Designing a minibinder against a bacterial pentapeptide repeat-containing protein

The target is a pentapeptide repeat-containing protein from bacteria, or possibly one domain of it.

Target sequence: MVPYGRNLSTNCSGIELIEEDLSYTNLEEFDLSKANLQKTDLSYANLRGADLSEASLQGANLRGADLTGAYLNRTNLQGADLDGAALEYVDLSTSIYNEETIWTKGFSPNDDTGLEESFGNILD

Starting binder sequence: DDEEIYEIIKEAFEALTGKKKYGITIIFDDGKITITIKDIDGDYTFTFTVEVSPGESSEEIVKKLLEVILRYAARIAKQQ

Backbone model:
Amino acid sequence: MVPYGRNLSTNCSGIELIEEDLSYTNLEEFDLSKANLQKTDLSYANLRGADLSEASLQGANLRGADLTGAYLNRTNLQGADLDGAALEYVDLSTSIYNEETIWTKGFSPNDDTGLEESFGNILD
Amino acid sequence: DDEEIYEIIKEAFEALTGKKKYGITIIFDDGKITITIKDIDGDYTFTFTVEVSPGESSEEIVKKLLEVILRYAARIAKQQ
């Protein structure tokens, strides 16, 4: 019996997909929270509104992916390639990234964090 | 129970790939679930088998099947 109010067809929380090829897939509004997506190819994937909270995307390929409105709370983006990705309406204030993380042209991960020039999302 | 799992997996595959011309066969037999995905307009047929433990919930089973289907879905999407 499916729990009330849940859509199990998109519940992929905690899934292990390290180094898999998920390019061009439609993952719109999927629950990928806590997923291990390290080094996964998500290029050109539709991730609009997807829940990636607490997921690891370390080293993942997100080139051209649509992350509009995705939840990236405490998401590990260290070394991820986001060049060409759509990042409108995302909150990166608790995401983890480093100098190897590649951002889409013209994007700054600190646009919504206020006046503090901080590396709070980068581990020293 | 089996029919419910089948419909959930079918919906997930349609959502993941956007493909509408395919067949998914899920066979539940002897503690194993075998998934066959066939492109109706093409020649591709993929078959996977997943072991299911006695007492696993529908949610646990669906998650295992989604993991397999996700690995396959990218191959389908690239055929466009």
């Amino acid at each position: 019996m499916v729990p009330y109010g849940r859509n199990l067809s998109t519940n992929c929380s905690g899934i292990e997909l390290i180094e898999e090829d998920l390019s061009y897939t439609n993952l719109e509004e999927f629950d990928l929270s806590k997923a291990n997506l390290q080094k996964t190819d998500l290029s050109y994937a539709n991730l609009r509104g997807a829940d990636l909270s607490e997921a690891s995307l370390q080293g993942a390929n997100l080139r051209g992916a649509d992350l509009t409105g995705a939840y990236l709370n405490r998401t590990n983006l260290q070394g991820a390639d986001l060049d060409g990705a759509a990042l409108e309406y995302v909150d990166l204030s608790t995401s983890i990234y480093n100098e190897e993380t590649i951002w889409t042209k013209g994007f700054s991960p600190n646009d919504d964090t206020g006046l503090e020039e901080s590396f709070g999302n980068i581990l020293d | 129970d089996d029919e419910e799992i089948y419909e959930i997996i079918k919906e997930a595959f349609e959502a993941l790939t956007g493909k509408k011309k395919y067949g998914i066969t899920i066979i539940f037999d002897d503690g194993k679930i075998t998934i066959t995905i066939k492109d109706i307009d093409g020649d591709y047929t993929f078959t996977f088998t997943v072991e299911v433990s006695p007492g696993e919930s529908s949610e646990e089973i669906v998650k295992k099947l989604l993991e397999v289907i996700l690995r396959y879905a990218a191959r389908i999407a690239k055929q466009q």

All structures and binding effects here are computed rather than measured, and they may be mistaken.

1. The swap S53->E changes a binder loop residue that has no lasting contact with the target. Is this mutant predicted to bind better than the starting design? No, they are on par. The glutamate also stays clear of the target, which probably explains why the added charge matters so little.

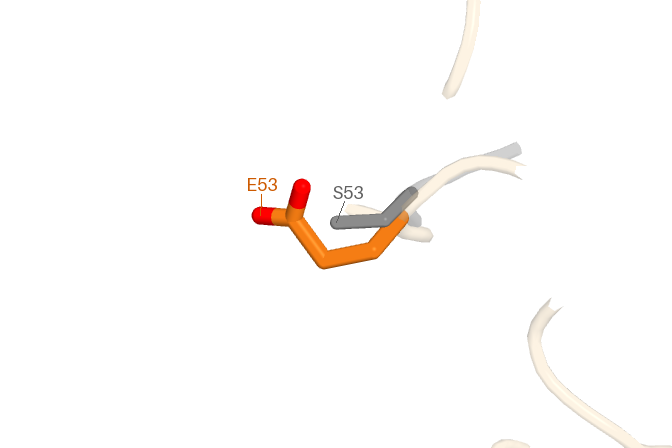
S53->E, with no target residue near enough to draw; close-ups show the old side chain in gray, the new one in orange and target residues in blue. Throughout, dashed lines are the polar contacts of just the one model drawn; the text follows the consensus of the predictions, so the two can differ.

2. L70, on the binder's second helix, rests against the target's L17 and L22. What is the expected effect of L70->E? It should diminish binding. The mutant cannot be placed on the target with confidence. A likely reason is that a carboxylate gives up favorable contact with water to sit between leucines, and gets little in return.

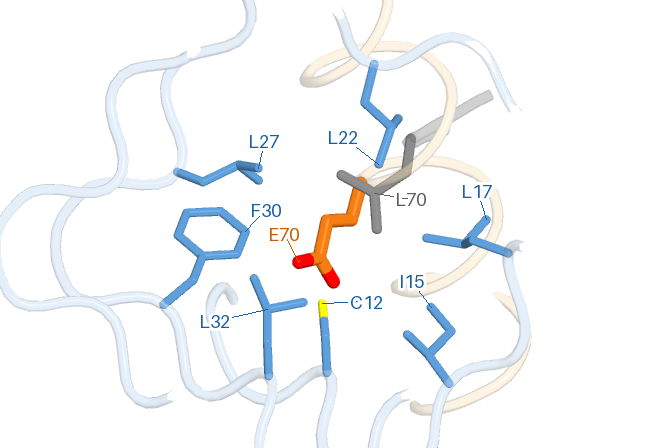
L70->E overlaid on the earlier design's pose, among target residues including L17 and L22.

3. L16, on the binder's first helix, touches the target's L27 and F30 and shares a backbone-to-backbone hydrogen bond with its N26. Where does L16->I stand against the starting design? It is ahead in predicted binding and becomes the best design so far. Isoleucine keeps the N26 bond and the F30 contact, but meets the target's T25 in place of L27. It branches closer to the backbone than leucine does, and that shape may fit this spot more snugly.

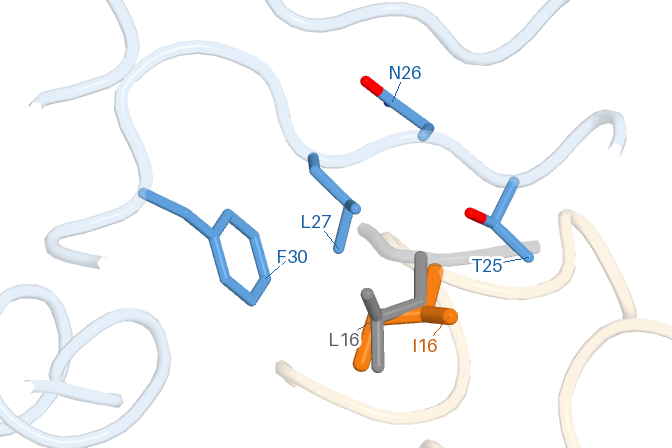
L16->I beside the target's T25, N26, L27 and F30.

4. R71, on the binder's second helix, lies along the target's L17 and E20, forms a salt bridge with E20 and hydrogen-bonds to the backbone of the target's E16. Is R71->K predicted to make a better binder than the best design so far? No, the two are comparable, and arginine stays. Lysine still lies along L17 and E20 but makes neither polar link. This suggests that a long, flexible, positive side chain is enough without those particular bonds.

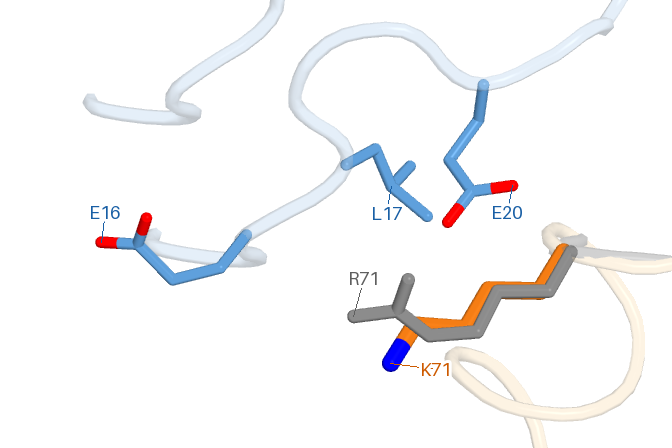
R71->K beside the target's E16, L17 and E20.

5. E67, on the binder's second helix, touches the target's I15. What is E67->L expected to do to binding? It should weaken it, so the swap is dropped. The leucine meets the target's L17 and E20 instead. Elsewhere, the binder's I16 loses the target's T25, and the binder's E59 loses both a contact with L8 and a hydrogen bond to N11 on the target. The new nonpolar contact may shift the binder at the expense of these others.

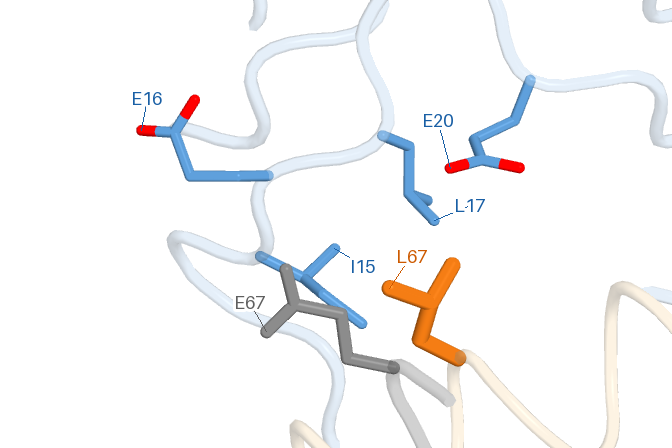
E67->L beside the target's I15, E16, L17 and E20.

6. R71->Y replaces the binder arginine that reaches the target's E16, L17 and E20. Where does this mutant stand relative to the best design so far? It is predicted to fall far behind. No reliable bound arrangement emerges. Since lysine serves here without the salt bridge, the trouble is probably the stiff, bulky ring, the loss of positive charge beside acidic residues, or both.

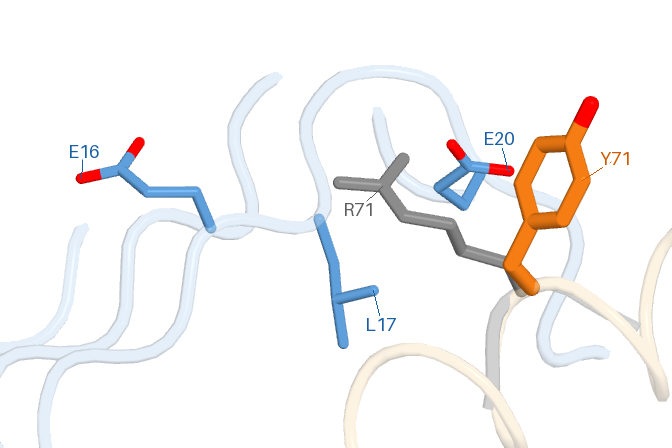
R71->Y overlaid on the earlier design's pose, near the target's E16, L17 and E20.

7. A15, on the binder's first helix, makes a backbone hydrogen bond to the target's N26. Is the A15->K mutant predicted to be a better binder? Yes, and it becomes the best design so far, joining K15 to I16. The N26 bond remains, while the lysine reaches the target's T10, E28 and F30 and hydrogen-bonds to the backbone of E28. The binder's K63 also gains a hydrogen bond to the target's S13. Lysine's hydrocarbon stem and charged tip seem to use surface that alanine is too short to reach.

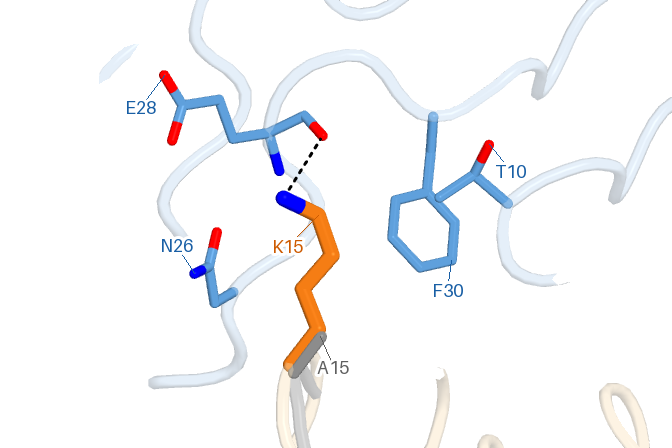
A15->K beside the target's T10, N26, E28 and F30.

8. R71->K is now made with K15 in place, the binder's arginine still contacting the target's E16, L17 and E20. What effect on binding is expected? Essentially none, and R71 is kept. Lysine again holds the contacts with L17 and E20 while giving up the salt bridge and the bond to the E16 backbone. The change on the first helix does not appear to alter what this position needs.

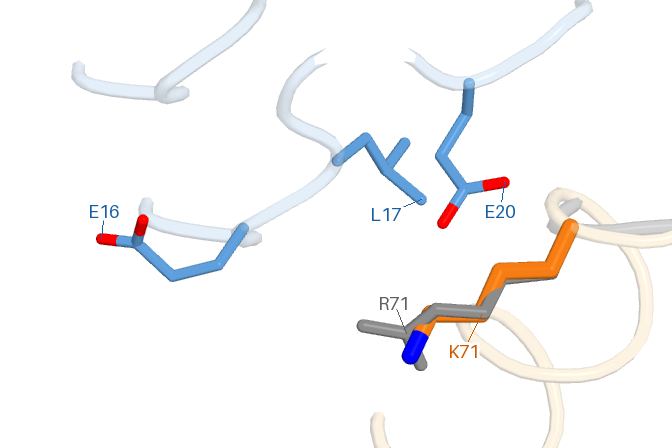
R71->K with the target's E16, L17 and E20.

9. I16->L restores the binder's original residue where isoleucine touches the target's T25 and F30 and bonds to the N26 backbone. Where does the mutant stand in predicted binding? It is behind the best design so far, so I16 stays. Leucine keeps N26 and F30 but trades T25 for L27, and the binder's K63 loses its added bond to the target's S13. Isoleucine is thus favored with either alanine or lysine next door, which supports shape as the explanation.

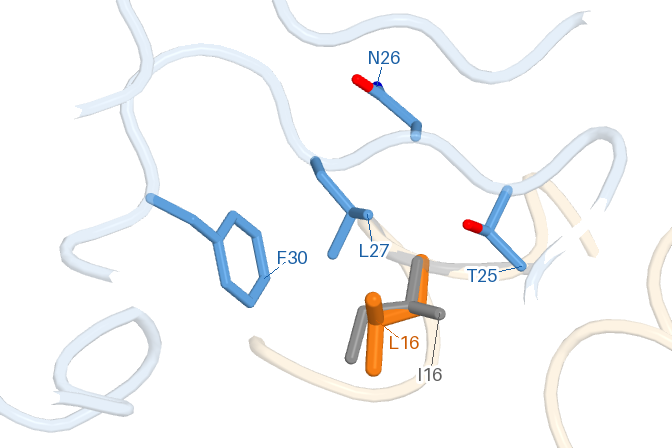
I16->L beside the target's T25, N26, L27 and F30.

10. A77, near the end of the binder's second helix, only grazes the target's Y24. Is A77->I predicted to give a better binder? Yes, and the best design so far now carries K15, I16 and I77. Isoleucine settles against the target's Y24 and T25. The larger nonpolar side chain probably fills space that alanine leaves open beside the tyrosine ring.

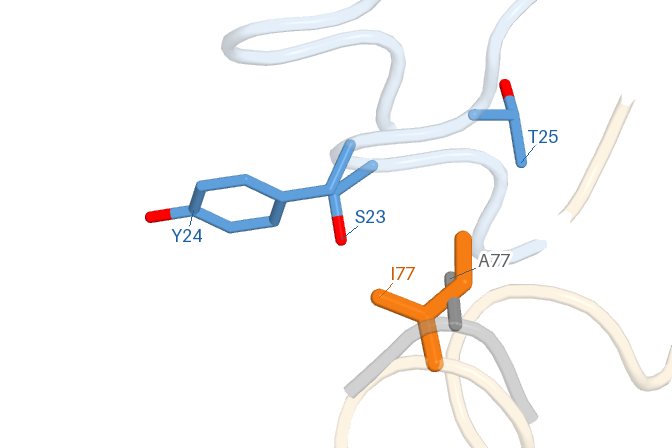
A77->I beside the target's S23, Y24 and T25.

11. V68, on the binder's second helix, makes no consistent contact with the target. What is the expected effect of V68->I? Binding should stay much the same, and valine is retained. Isoleucine does not reach the target either. The neighboring binder residue E67, which by now touches the target's L17, moves over to its I15, apparently with little consequence.

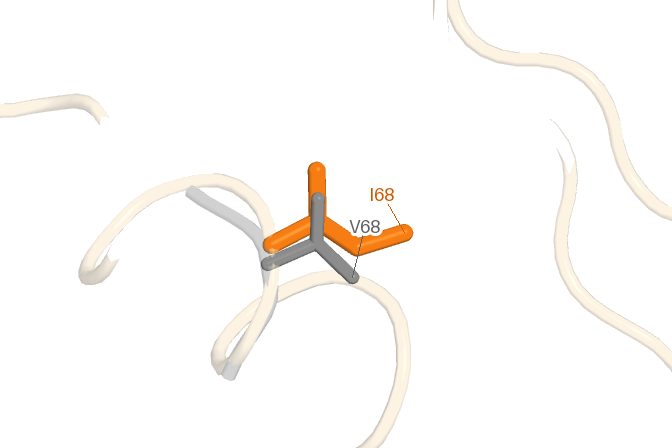
V68->I, with no target residue close enough to be drawn.

12. I16->K puts a charged side chain where the binder's isoleucine meets the target's T25, N26 and F30. Where does it stand against the best design so far? It is far behind in predicted binding. The modelling finds no dependable way to seat this mutant. Although lysine suits binder position 15, here it would probably push a charge into a close-fitting, largely nonpolar site.

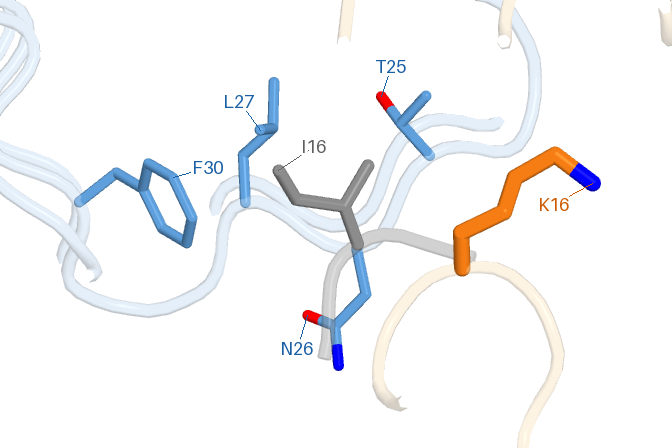
I16->K overlaid on the earlier design's pose, near the target's T25, N26, L27 and F30.

13. Y22, on the binder's first strand, has no persistent contact with the target. Is Y22->F predicted to bind better? No, they are on par, and tyrosine stays. The swap removes only a hydroxyl group, and phenylalanine likewise remains outside the interface, so there is probably little for the target to sense.

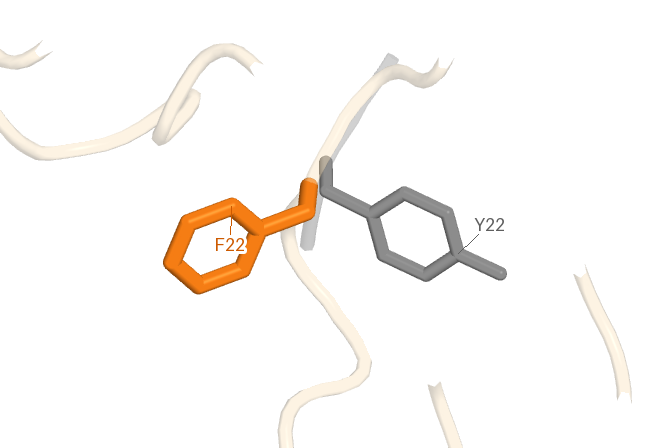
Y22->F, with no target residue within drawing distance.

14. A74, on the binder's second helix, touches the target's D21. What is A74->T expected to do? It should leave binding about where it is, and the swap is not carried forward. Threonine touches the target's D21 and S23 and hydrogen-bonds to the backbone of both. These bonds may merely replace ones the same groups would make with water, so added contacts need not bring a net gain.

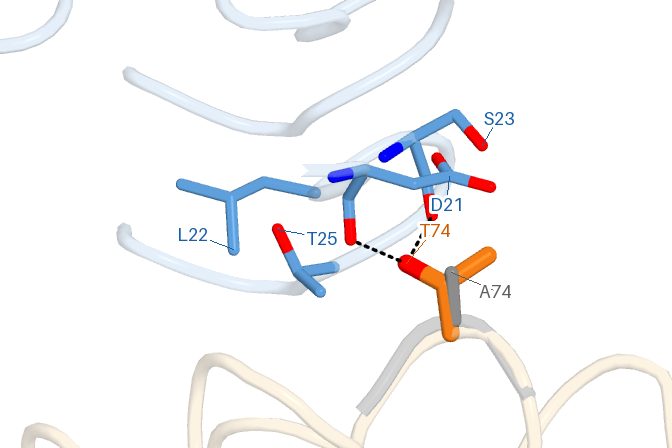
A74->T beside the target's D21, L22, S23 and T25.

15. L70->R replaces the binder leucine that sits against the target's L17 and L22. Where does this mutant stand in predicted binding? It is far behind the best design so far. Its position on the target is left uncertain. With glutamate also unfavorable, this nonpolar patch seems to reject charge of either sign, even though acidic target residues lie nearby.

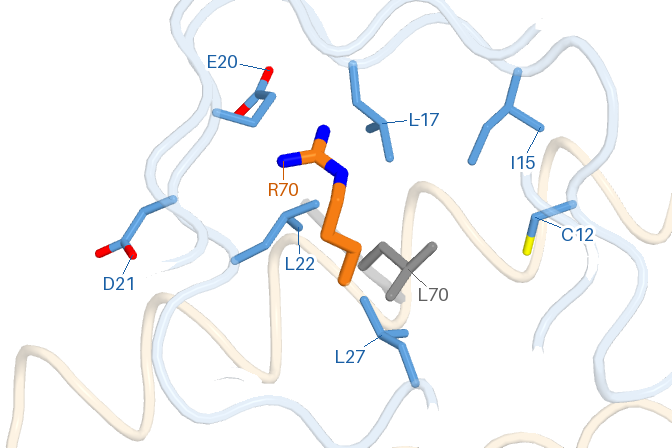
L70->R overlaid on the earlier design's pose, among target residues including L17, E20, D21 and L22.

16. R71->K is made with I77 also present, the binder's arginine still engaging the target's E16, L17 and E20. Is this version predicted to be the better binder? No, they are level, and R71 remains. Lysine keeps only the contacts along L17 and E20, and the binder's E67 moves from the target's L17 to I15. Across these backgrounds, arginine's salt bridge appears dispensable as long as a similar side chain takes its place.

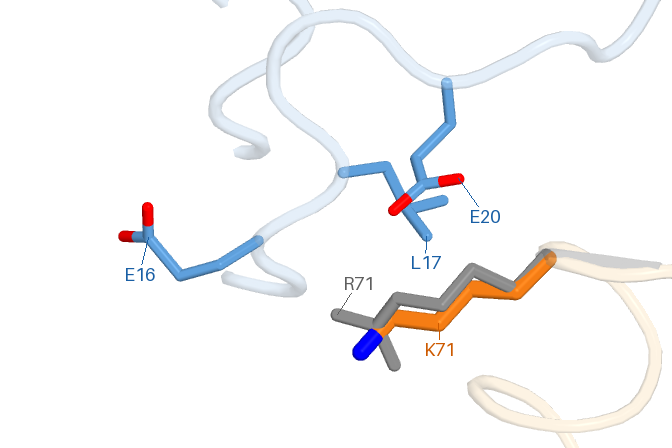
R71->K next to the target's E16, L17 and E20.

17. E11, on the binder's first helix, touches the target's S9. What is the expected effect of reversing its charge with E11->K? There should be no appreciable change, so glutamate is kept. Lysine touches S9 as well. The contact probably relies on the hydrocarbon stem that both residues share, with the charged tip left in water.

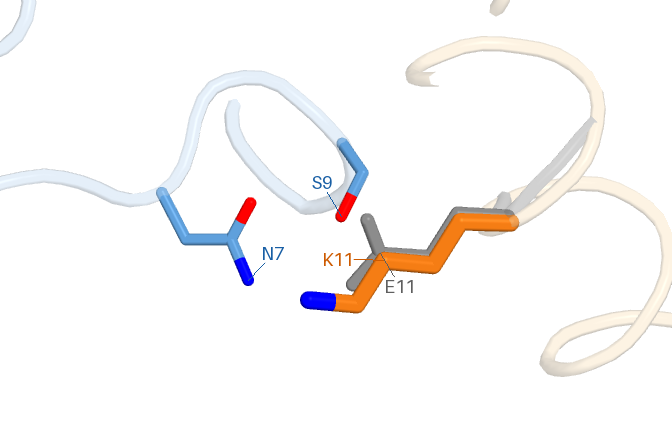
E11->K beside the target's N7 and S9.

18. I16->F places an aromatic ring where the binder's isoleucine touches the target's T25 and F30 and bonds to N26. Where does it stand relative to the best design so far? It is predicted to lie far behind. Phenylalanine keeps the backbone bond and touches N26 and F30, but not T25. The binder's K63 loses its added bond to the target's S13, while the binder's E67 and A74 pick up the target's I15 and L22, respectively. The ring may be too bulky, so being nonpolar is apparently not enough here.

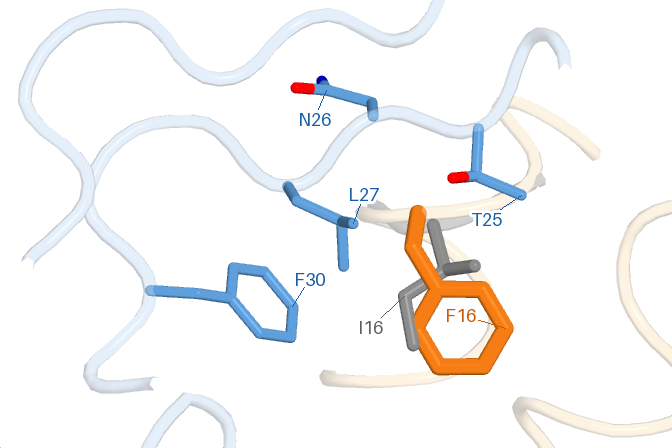
I16->F beside the target's T25, N26, L27 and F30.

19. L70->T puts a smaller, more polar residue at the binder's contact with the target's L17 and L22. Is this mutant predicted to bind better? No, it is a far poorer binder in the prediction, and L70 stays. Threonine still touches both leucines, and the binder's E67 and A74 gain the target's I15 and L22, respectively, so the contacts alone do not explain the drop. Threonine may fill the patch less well, and it is also less suited to a helix.

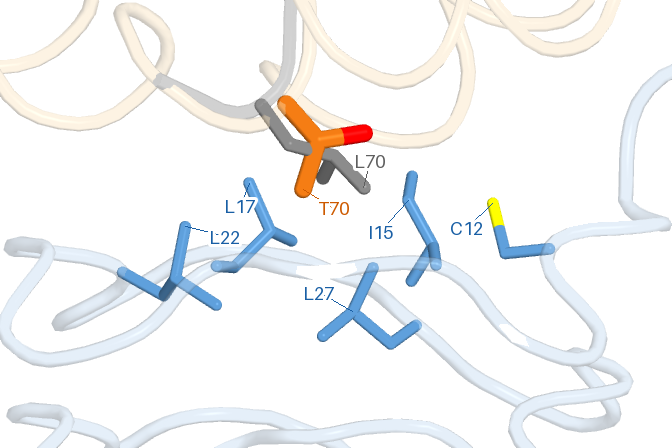
L70->T among the target's C12, I15, L17, L22 and L27.

The best design overall combines A15->K, L16->I and A77->I. It is predicted to bind far better than the starting design, and its interface is modelled with confidence.

Final binder sequence: DDEEIYEIIKEAFEKITGKKKYGITIIFDDGKITITIKDIDGDYTFTFTVEVSPGESSEEIVKKLLEVILRYAARIIKQQ

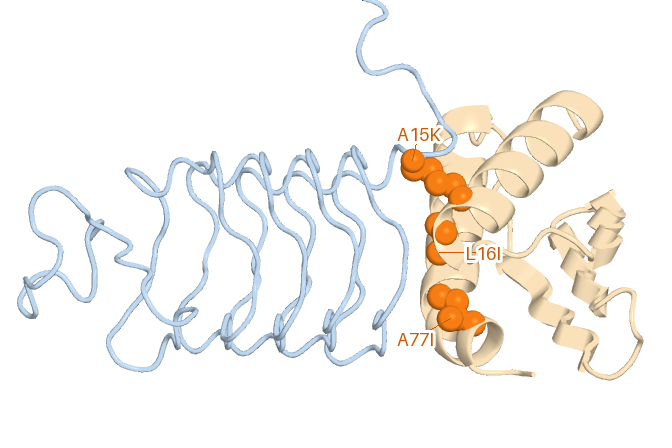
The whole final complex, with the target in pale blue, the binder in pale orange and the side chains that differ from the start as orange spheres.

For this target, the predictions favor two helices laid across the loops between its L8 and F30. Binder positions 16 and 70 are especially demanding, and both want a well-fitted aliphatic side chain: isoleucine at 16 against the target's T25 and F30, and leucine at 70 against its L17 and L22. Lysine at binder position 15 is favored for reaching the target's T10, E28 and F30, and isoleucine at 77 for covering its Y24 and T25. Position 71 takes a long, positive side chain beside the target's E20, with arginine and lysine serving about equally.

The modelled interface also includes the binder's I8, A12, V62 and L66 around the target's L8, S9 and C12. Polar links run from the binder's E59, K63 and K78 to the target's N11, S13, and D21 and S23, respectively. None of these binder residues is swapped here, so their preferences remain open.

The predictions argue against charge or threonine at binder position 70, lysine or phenylalanine at 16, tyrosine at 71 and leucine in place of glutamate at 67. They are indifferent to the swaps tried at 11 and 74, and to those away from the target at 22, 53 and 68.